# Mutating a minibinder against a Leucobacter protein-tyrosine-phosphatase

The target was a protein-tyrosine-phosphatase from Leucobacter.

Target sequence: MSTVDPIRPFRISFVCSGNICRSPMGEVVLRSLAEQAGLGERFVVTSRGTHGYHVGDPADPRTLVALAECGYDGSAHRAAQVSPADIEQHDLLIALDRGHERRLRSLGADPRRLSLLTAFDPERPADPDVFDPYYSDQHSFDEVLAQVERSSAVLLDRLVARMEE

Starting binder: SRRERKEELAAEIEALLASGEGFQELKRAAEDLMEELRVTKPTHMKATALLAEYAKGEPESRRAFTAYFRENIKPLV

Here is the predicted structure of the unmutated complex.
């Protein structure tokens, strides 16, 4: 009999600018949803930034507060800058806004493996960009997390459906 | 080119500072320019702190960011 191939998990990364506010929310939320669905070993979820100024930093304290209030734990997150190797290694890249999308395309990302997060938002917002809460207050972080949660739930459903095809 | 990109971003920032409108465009252009220029982390921290105050709309805060940008960031273009 031939060797048994290991299960290869689906690799997905959330990308924003600094990797301290928005994309860590996506990483933590989607990973948690997959684990709750019994699919934790089927997904590898990461996040990255297009800019390098926060590399090595934990998530923004306001991101951590928003996550904790909704039952998530983001304390292990450390910011990392996206590289061409990351782009090659992930099956899907989720950009938080069109600026991140353009930057990923300039680094060689295949458009067939790149989507905006709001493409999965069931509220179908007129603005396709997830608001950058960095220069705002905790309320903005809480609202961004709510958008990330509902979008990630739809995203996970779509990914699960594709696995069954 | 990278040189053209830096000049375009600096010009966009100056136009937005002159109009006093479009904070989301201003912060995006400033963050992108700082990344392109590879400014030091202390410069980035000071600029983003001043941008946070700029967002609140007070004339003194807007002048503070404007002065900082013109003295510490724009000359690197």
């Amino acid at each position: 009999m031939s060797t048994v191939d290991p299960i290869r998990p689906f690799r997905i990364s959330f990308v924003c600018s600094g990797n301290i506010c928005r994309s860590p929310m996506g990483e933590v939320v989607l990973r948690s949803l997959a684990e709750q669905a019994g699919l934790g070993e089927r997904f590898v979820v990461t996040s990255r930034g297009t800019h390098g100024y926060h590399v090595g930093d934990p998530a923004d304290p306001r991101t951590l507060v928003a996550l904790a209030e909704c039952g998530y734990d983001g304390s292990a997150h450390r910011a990392a800058q996206v590289s061409p190797a990351d782009i090659e290694q992930h099956d899907l890249l989720i950009a938080l806004d069109r600026g991140h999308e353009r930057r990923l395309r300039s680094l060689g990302a295949d458009p067939r493996r790149l989507s905006l997060l709001t493409a999965f938002d069931p509220e179908r917002p007129a603005d396709p960009d997830v608001f950058d809460p960095y220069y705002s207050d905790q309320h903005s972080f809480d609202e961004v997390l709510a958008q990330v949660e509902r979008s990630s739930a739809v995203l996970l459903d779509r990914l699960v459906a594709r696995m069954e095809e | 080119s990278r040189r053209e990109r830096k000049e375009e971003l600096a010009a966009e920032i100056e136009a937005l500072l002159a109009s006093g409108e479009g904070f989301q465009e201003l912060k995006r252009a400033a963050e992108d320019l700082m990344e392109e220029l590879r400014v030091t982390k202390p410069t980035h921290m000071k600029a983003t702190a001043l941008l946070a105050e700029y967002a609140k709309g007070e004339p003194e805060s807007r002048r503070a960011f404007t002065a900082y940008f013109r003295e510490n960031i724009k000359p690197l273009v």

All structures and outcomes here were computed by a prediction model rather than measured, and real binding may differ.

## Round 1: E35N+R38G+H44Y

In the binder's second helix, E35 lay against target H51 and Y53 and hydrogen-bonded to target Q81 and the G52 backbone. R38, in the following loop, grazed target Y53, while H44 in the third helix rested against it. With all three replaced, predicted affinity rose sharply, and the variant became the template.

N35 kept only the H51 contact, G38 still brushed Y53, and Y44 took over the histidine's packing. Elsewhere, binder Q24 reached target F131, and binder R28 formed a salt bridge with target D97, despite approaching the positive target R22. A larger ring beside Y53 may have improved the fit, but the three mutations could not be credited separately.

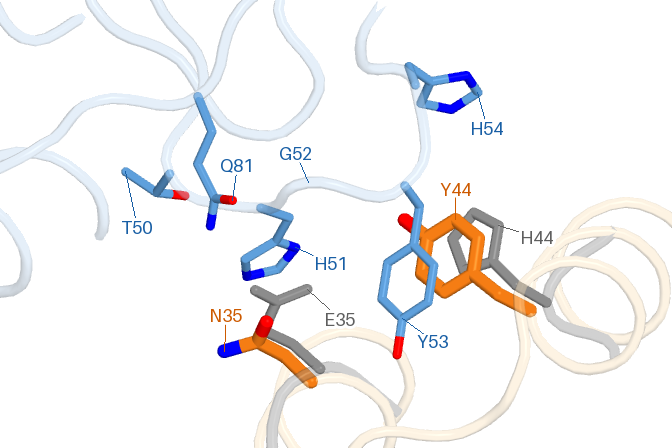
E35N and H44Y near target H51, G52, Y53 and Q81, with old side chains gray, new ones orange and target residues blue. The close-ups each come from a single predicted structure, whose polar contacts are dashed; a bond that most other predictions lack is treated as absent in the text.

## Round 2: Q24P+E31Q+D32G

These mutations all fell in the second helix. Q24 touched target F131 and D32 skimmed target H51, while E31 leaned on and hydrogen-bonded to target Y135, close to the like-charged target D132. The variant came out far behind in the prediction and was dropped.

The model could not place it reliably on the target. Proline and glycine both tend to destabilize helices, which probably mattered here, and any benefit from neutralizing E31 was hidden.

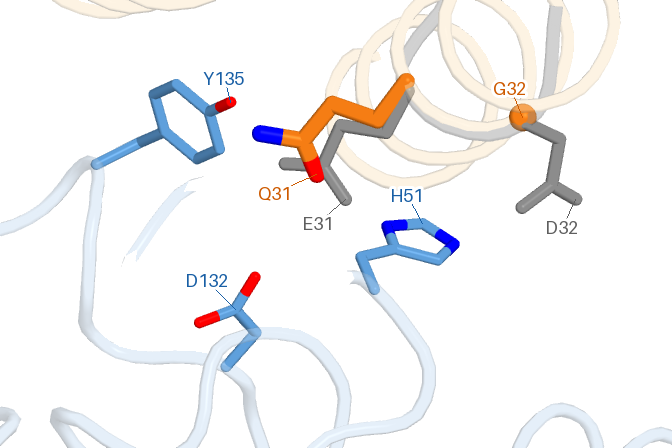
E31Q and D32G near target H51, D132 and Y135, with the variant laid onto the template's pose.

## Round 3: F23I

Binder F23, in the second helix, sat against target Y135. Isoleucine in its place brought a large predicted loss, so the phenylalanine stayed.

I23 made no lasting contact with the target, and Y135 lost binder T48 while picking up binder A52. A short, β-branched side chain probably could not reach the tyrosine, and the surrounding packing shifted.

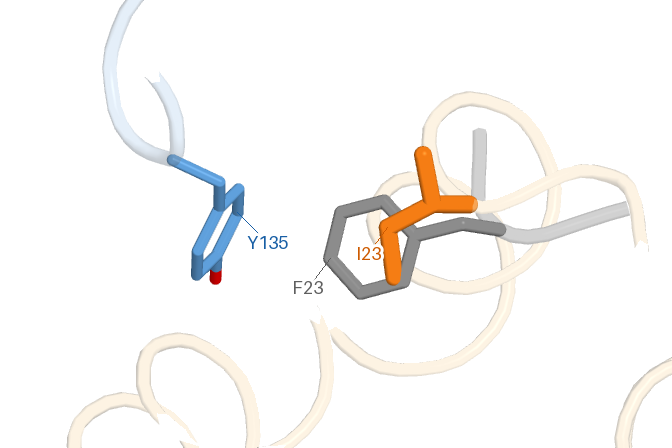
F23I beside target Y135.

## Round 4: E12R

E12, in the binder's first helix, had no persistent contact with the target. Reversing its charge left predicted affinity essentially level, and the template was unchanged.

R12 stayed clear of the target too, which likely explains why its charge mattered so little.

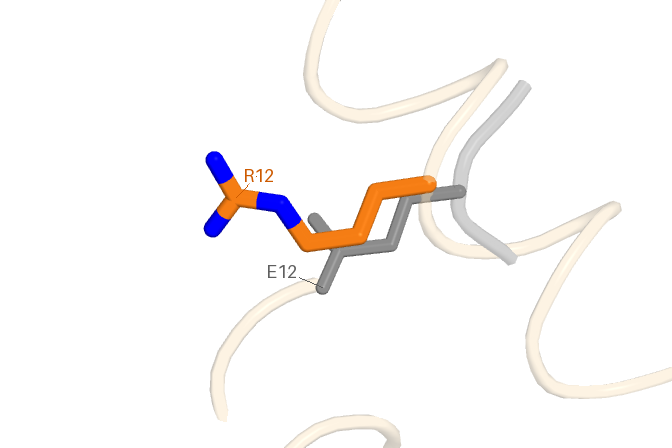
E12R, with no target residue close enough to draw.

## Round 5: N35L

Binder N35 rested against target H51. The prediction barely distinguished the leucine variant from the template, and asparagine was retained.

L35 touched both H51 and Y53 of the target, and binder Y44 added packing and a hydrogen bond with H51. Against that, binder M34 lost its backbone hydrogen bond to Y53, and binder R28 moved away from target D97 and R22. The gains and losses may have cancelled.

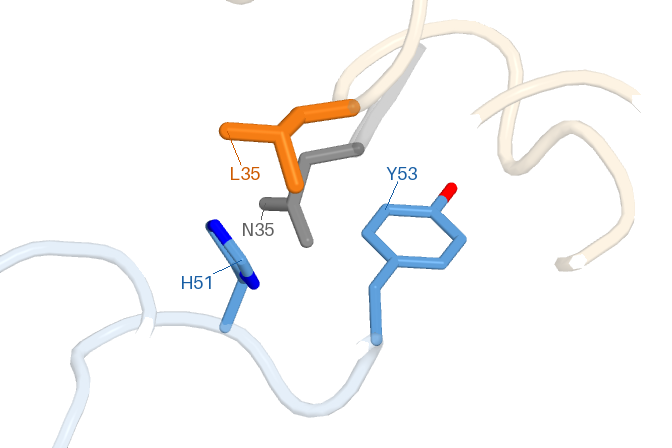
N35L beside target H51 and Y53.

## Round 6: A52S

A52, in the binder's third helix, made only glancing contact with target Y135. Serine produced no appreciable predicted gain or loss and was not carried forward.

S52 was just as marginal, and binder K41 no longer lay against target Y53. This edge position seemed to accept either small side chain.

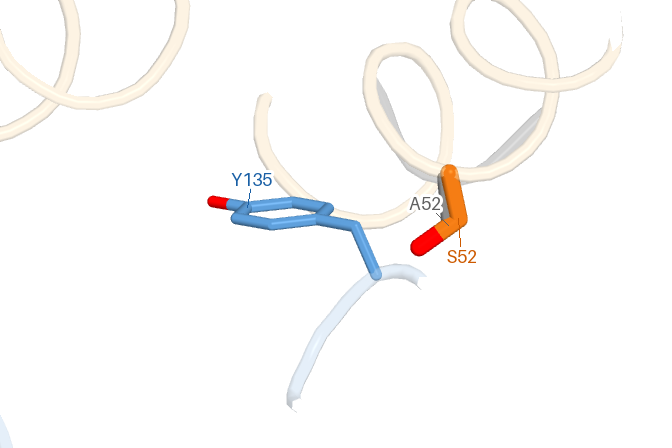
A52S near target Y135.

## Round 7: K6Y+E25R+K46R

Binder K6, E25 and K46 sat in the first, second and third helices respectively, and none engaged the target consistently. The triple mutant came out ahead in the prediction and became the template.

The new side chains also stayed off the target, so the contacts did not explain the gain. An effect on the binder's fold or overall charge was possible, but no mutation was tested alone.

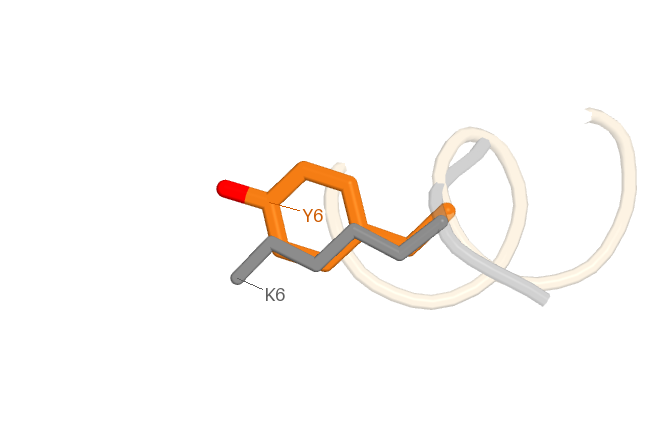
K6Y, with no target residue close enough to draw.

## Round 8: R28K+V39I+K41A

Binder R28 formed its salt bridge with target D97, near the positive target R22 and R102. V39 in the binder's loop and K41 in its third helix both lay against target Y53, with hydrogen bonds involving the backbone. Predicted affinity fell steeply, and the template stood.

No dependable binding arrangement emerged. Alanine removed most of the K41 side chain, isoleucine may have crowded the loop, and lysine lacks arginine's broad guanidinium group. Any of these could have been responsible.

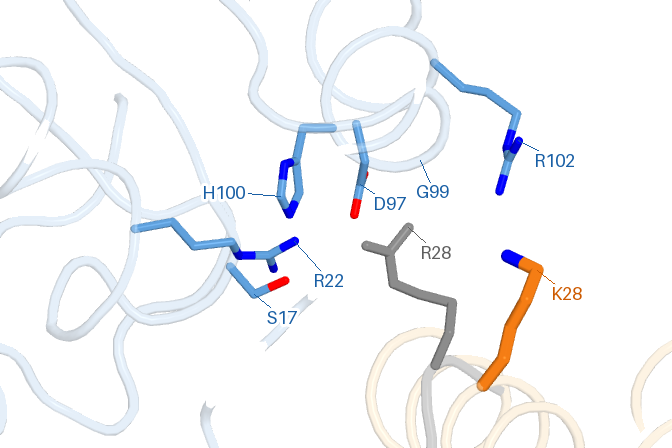
R28K near target R22, D97, G99 and R102.

## Round 9: K41S+Y44S+L51I

In the binder's third helix, K41 and Y44 flanked target Y53, with K41 hydrogen-bonding to its backbone, and L51 touched target Y135. The result was a heavy predicted loss, and none of the three was kept.

The docking became too uncertain for contacts to be read. Two serines offered far less surface to Y53, a plausible cause, although β-branching at position 51 may also have disturbed the fit at Y135.

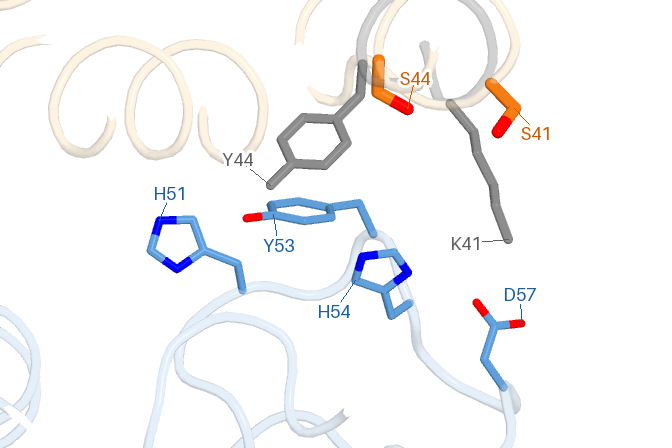
Y44S and K41S near target H51, Y53, H54 and D57.

## Round 10: F23M+D32S+Y44F

Binder F23 rested on target Y135, D32 lightly touched target H51, and Y44 lay against target Y53. This combination finished far behind the template in the prediction and was set aside.

F44 still met Y53 and added H51, but neither M23 nor S32 held a target contact. The salt bridge from binder R28 to target D97 disappeared, and Y135 again exchanged binder T48 for A52. The binder seemed to have shifted its seating, though which mutation drove this was unclear.

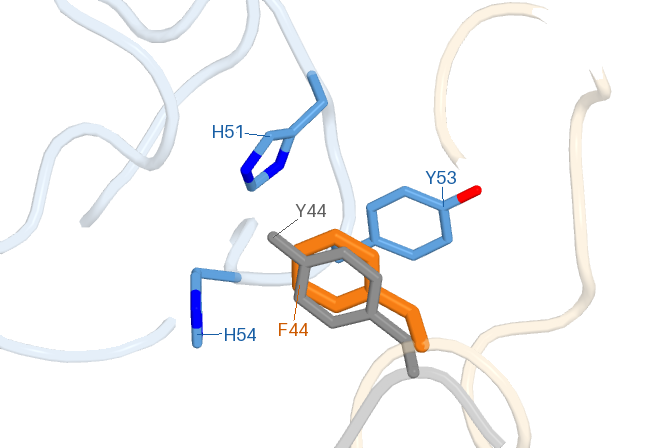
Y44F near target H51, Y53 and H54.

## Round 11: K27A

K27, in the binder's second helix, touched target Y135 and D132 and formed a salt bridge with the latter, but also lay near the positive target R22. Trimming it to alanine gave a clear predicted gain, and this became the template.

A27 still contacted Y135, and binder Q24 gained a hydrogen bond to the D132 backbone. Relief of the repulsion from R22, perhaps with a closer approach of the helix, apparently outweighed the lost salt bridge.

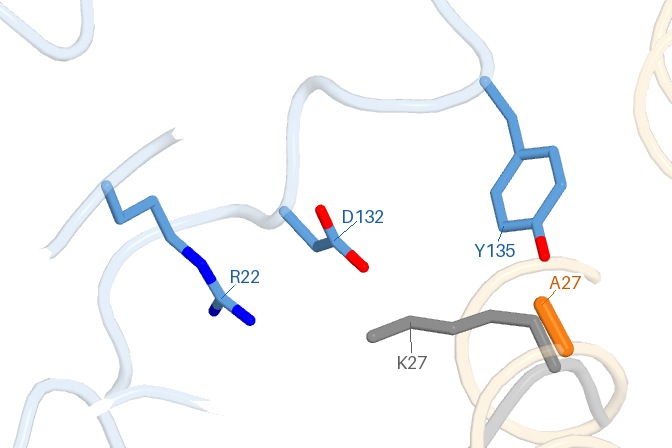
K27A near target R22, D132 and Y135.

## Round 12: Y44G

Binder Y44 set its ring against target Y53. With glycine there, predicted affinity fell a long way, so the tyrosine remained.

The model no longer found a convincing placement for the binder. This single mutation suggested that the ring was an important support for Y53, although glycine could also have loosened the third helix.

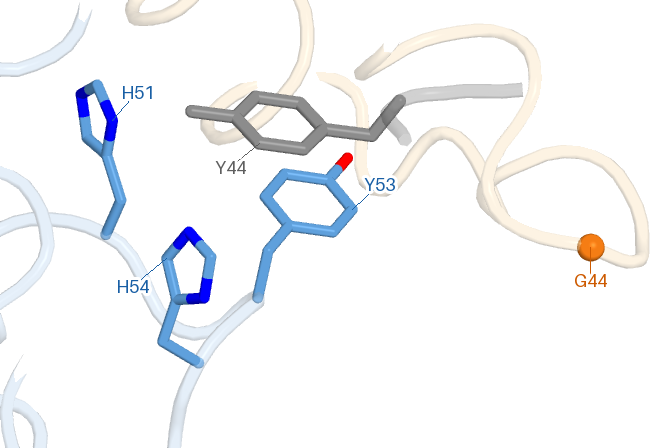
Y44G near target H51, Y53 and H54, with the variant laid onto the template's pose.

## Round 13: F23Y+E31D+L51M

Binder F23, E31 and L51 all touched target Y135, and E31 hydrogen-bonded to it. Changing them together caused a large predicted loss, leaving the template in place.

Y23 and M51 kept their Y135 contacts, whereas D31 gave up the tyrosine and hydrogen-bonded to target H51, which binder D32 released. Binder R28 also lost contact with target G99, and binder V39 its packing against target Y53. Aspartate may have been too short to reach Y135, though it was never tested alone.

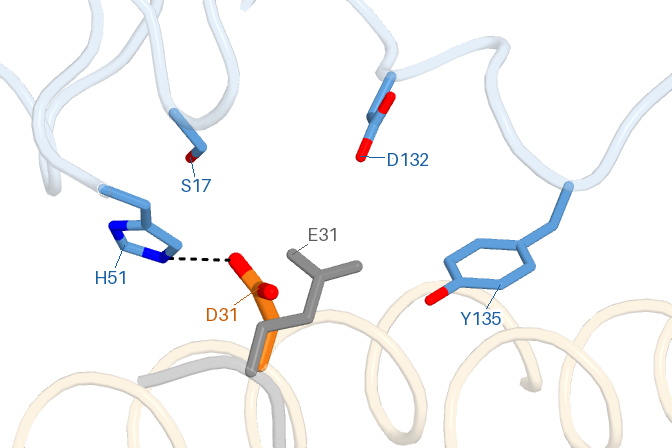
E31D near target S17, H51, D132 and Y135.

## Round 14: F23M

Binder F23, still against target Y135, was now changed to methionine alone. Predicted affinity held about steady, and the template kept its phenylalanine.

M23 preserved the Y135 contact, so an aromatic ring seemed unnecessary here: long, flexible methionine could apparently reach where isoleucine had not. The loss in round 10 therefore more likely arose from D32S, Y44F or the combination, although that template still carried K27.

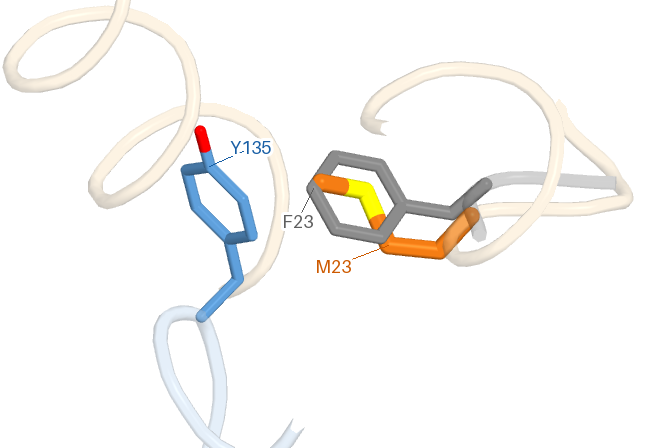
F23M beside target Y135.

## Round 15: M34Y

M34, in the binder's second helix, made a backbone hydrogen bond with target Y53. The tyrosine variant came out behind in the prediction and was not adopted.

Y34 retained that bond, and binder Y44 gained packing and a hydrogen bond with target H54. However, binder D32 lost its hydrogen bond to target H51, and target Y135 traded binder T48 for A52. The bulkier ring may have nudged the helices out of their preferred arrangement.

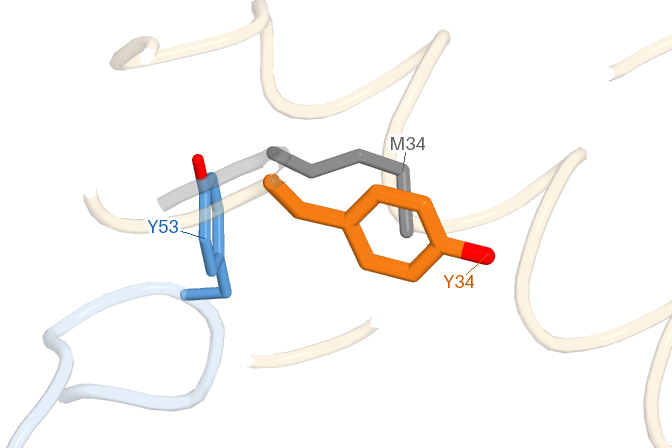
M34Y beside target Y53.

## The final design

The best design was the template from round 11, carrying K6Y+E25R+K27A+E35N+R38G+H44Y+K46R. It was far ahead of the starting binder in the prediction, with a confidently modelled interface.

Final binder: SRRERYEELAAEIEALLASGEGFQRLARAAEDLMNELGVTKPTYMRATALLAEYAKGEPESRRAFTAYFRENIKPLV

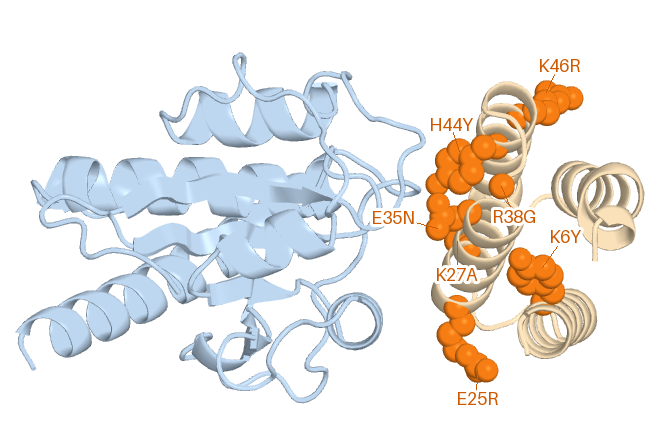
The final complex, with the target pale blue, the binder pale orange and side chains that differ from the start as orange spheres.

## What the target wants from a binder

The predictions favored a binder gripping two loop tyrosines of the target. Y135 was surrounded by binder F23, A27, E31, T48 and L51. Position 23 did best with a hydrophobe of sufficient reach, phenylalanine or methionine, and position 27 with alanine rather than lysine. Glutamate at 31 supplied a hydrogen bond.

Target Y53 was held by binder M34, N35, V39, K41, Y44 and M45, through packing and backbone hydrogen bonds. Tyrosine at 44 and methionine at 34 were favored, while 35 accepted asparagine or leucine. Binder Q24, R28 and D32 added polar contacts with target D132, D97 and H51 respectively.

The predictions argued against isoleucine at 23, lysine at 27 near target R22, tyrosine at 34 and glycine at 44. Less certainly, since these changes came in groups, they also disfavored shortening E31 or K41 and putting proline or glycine into the second helix.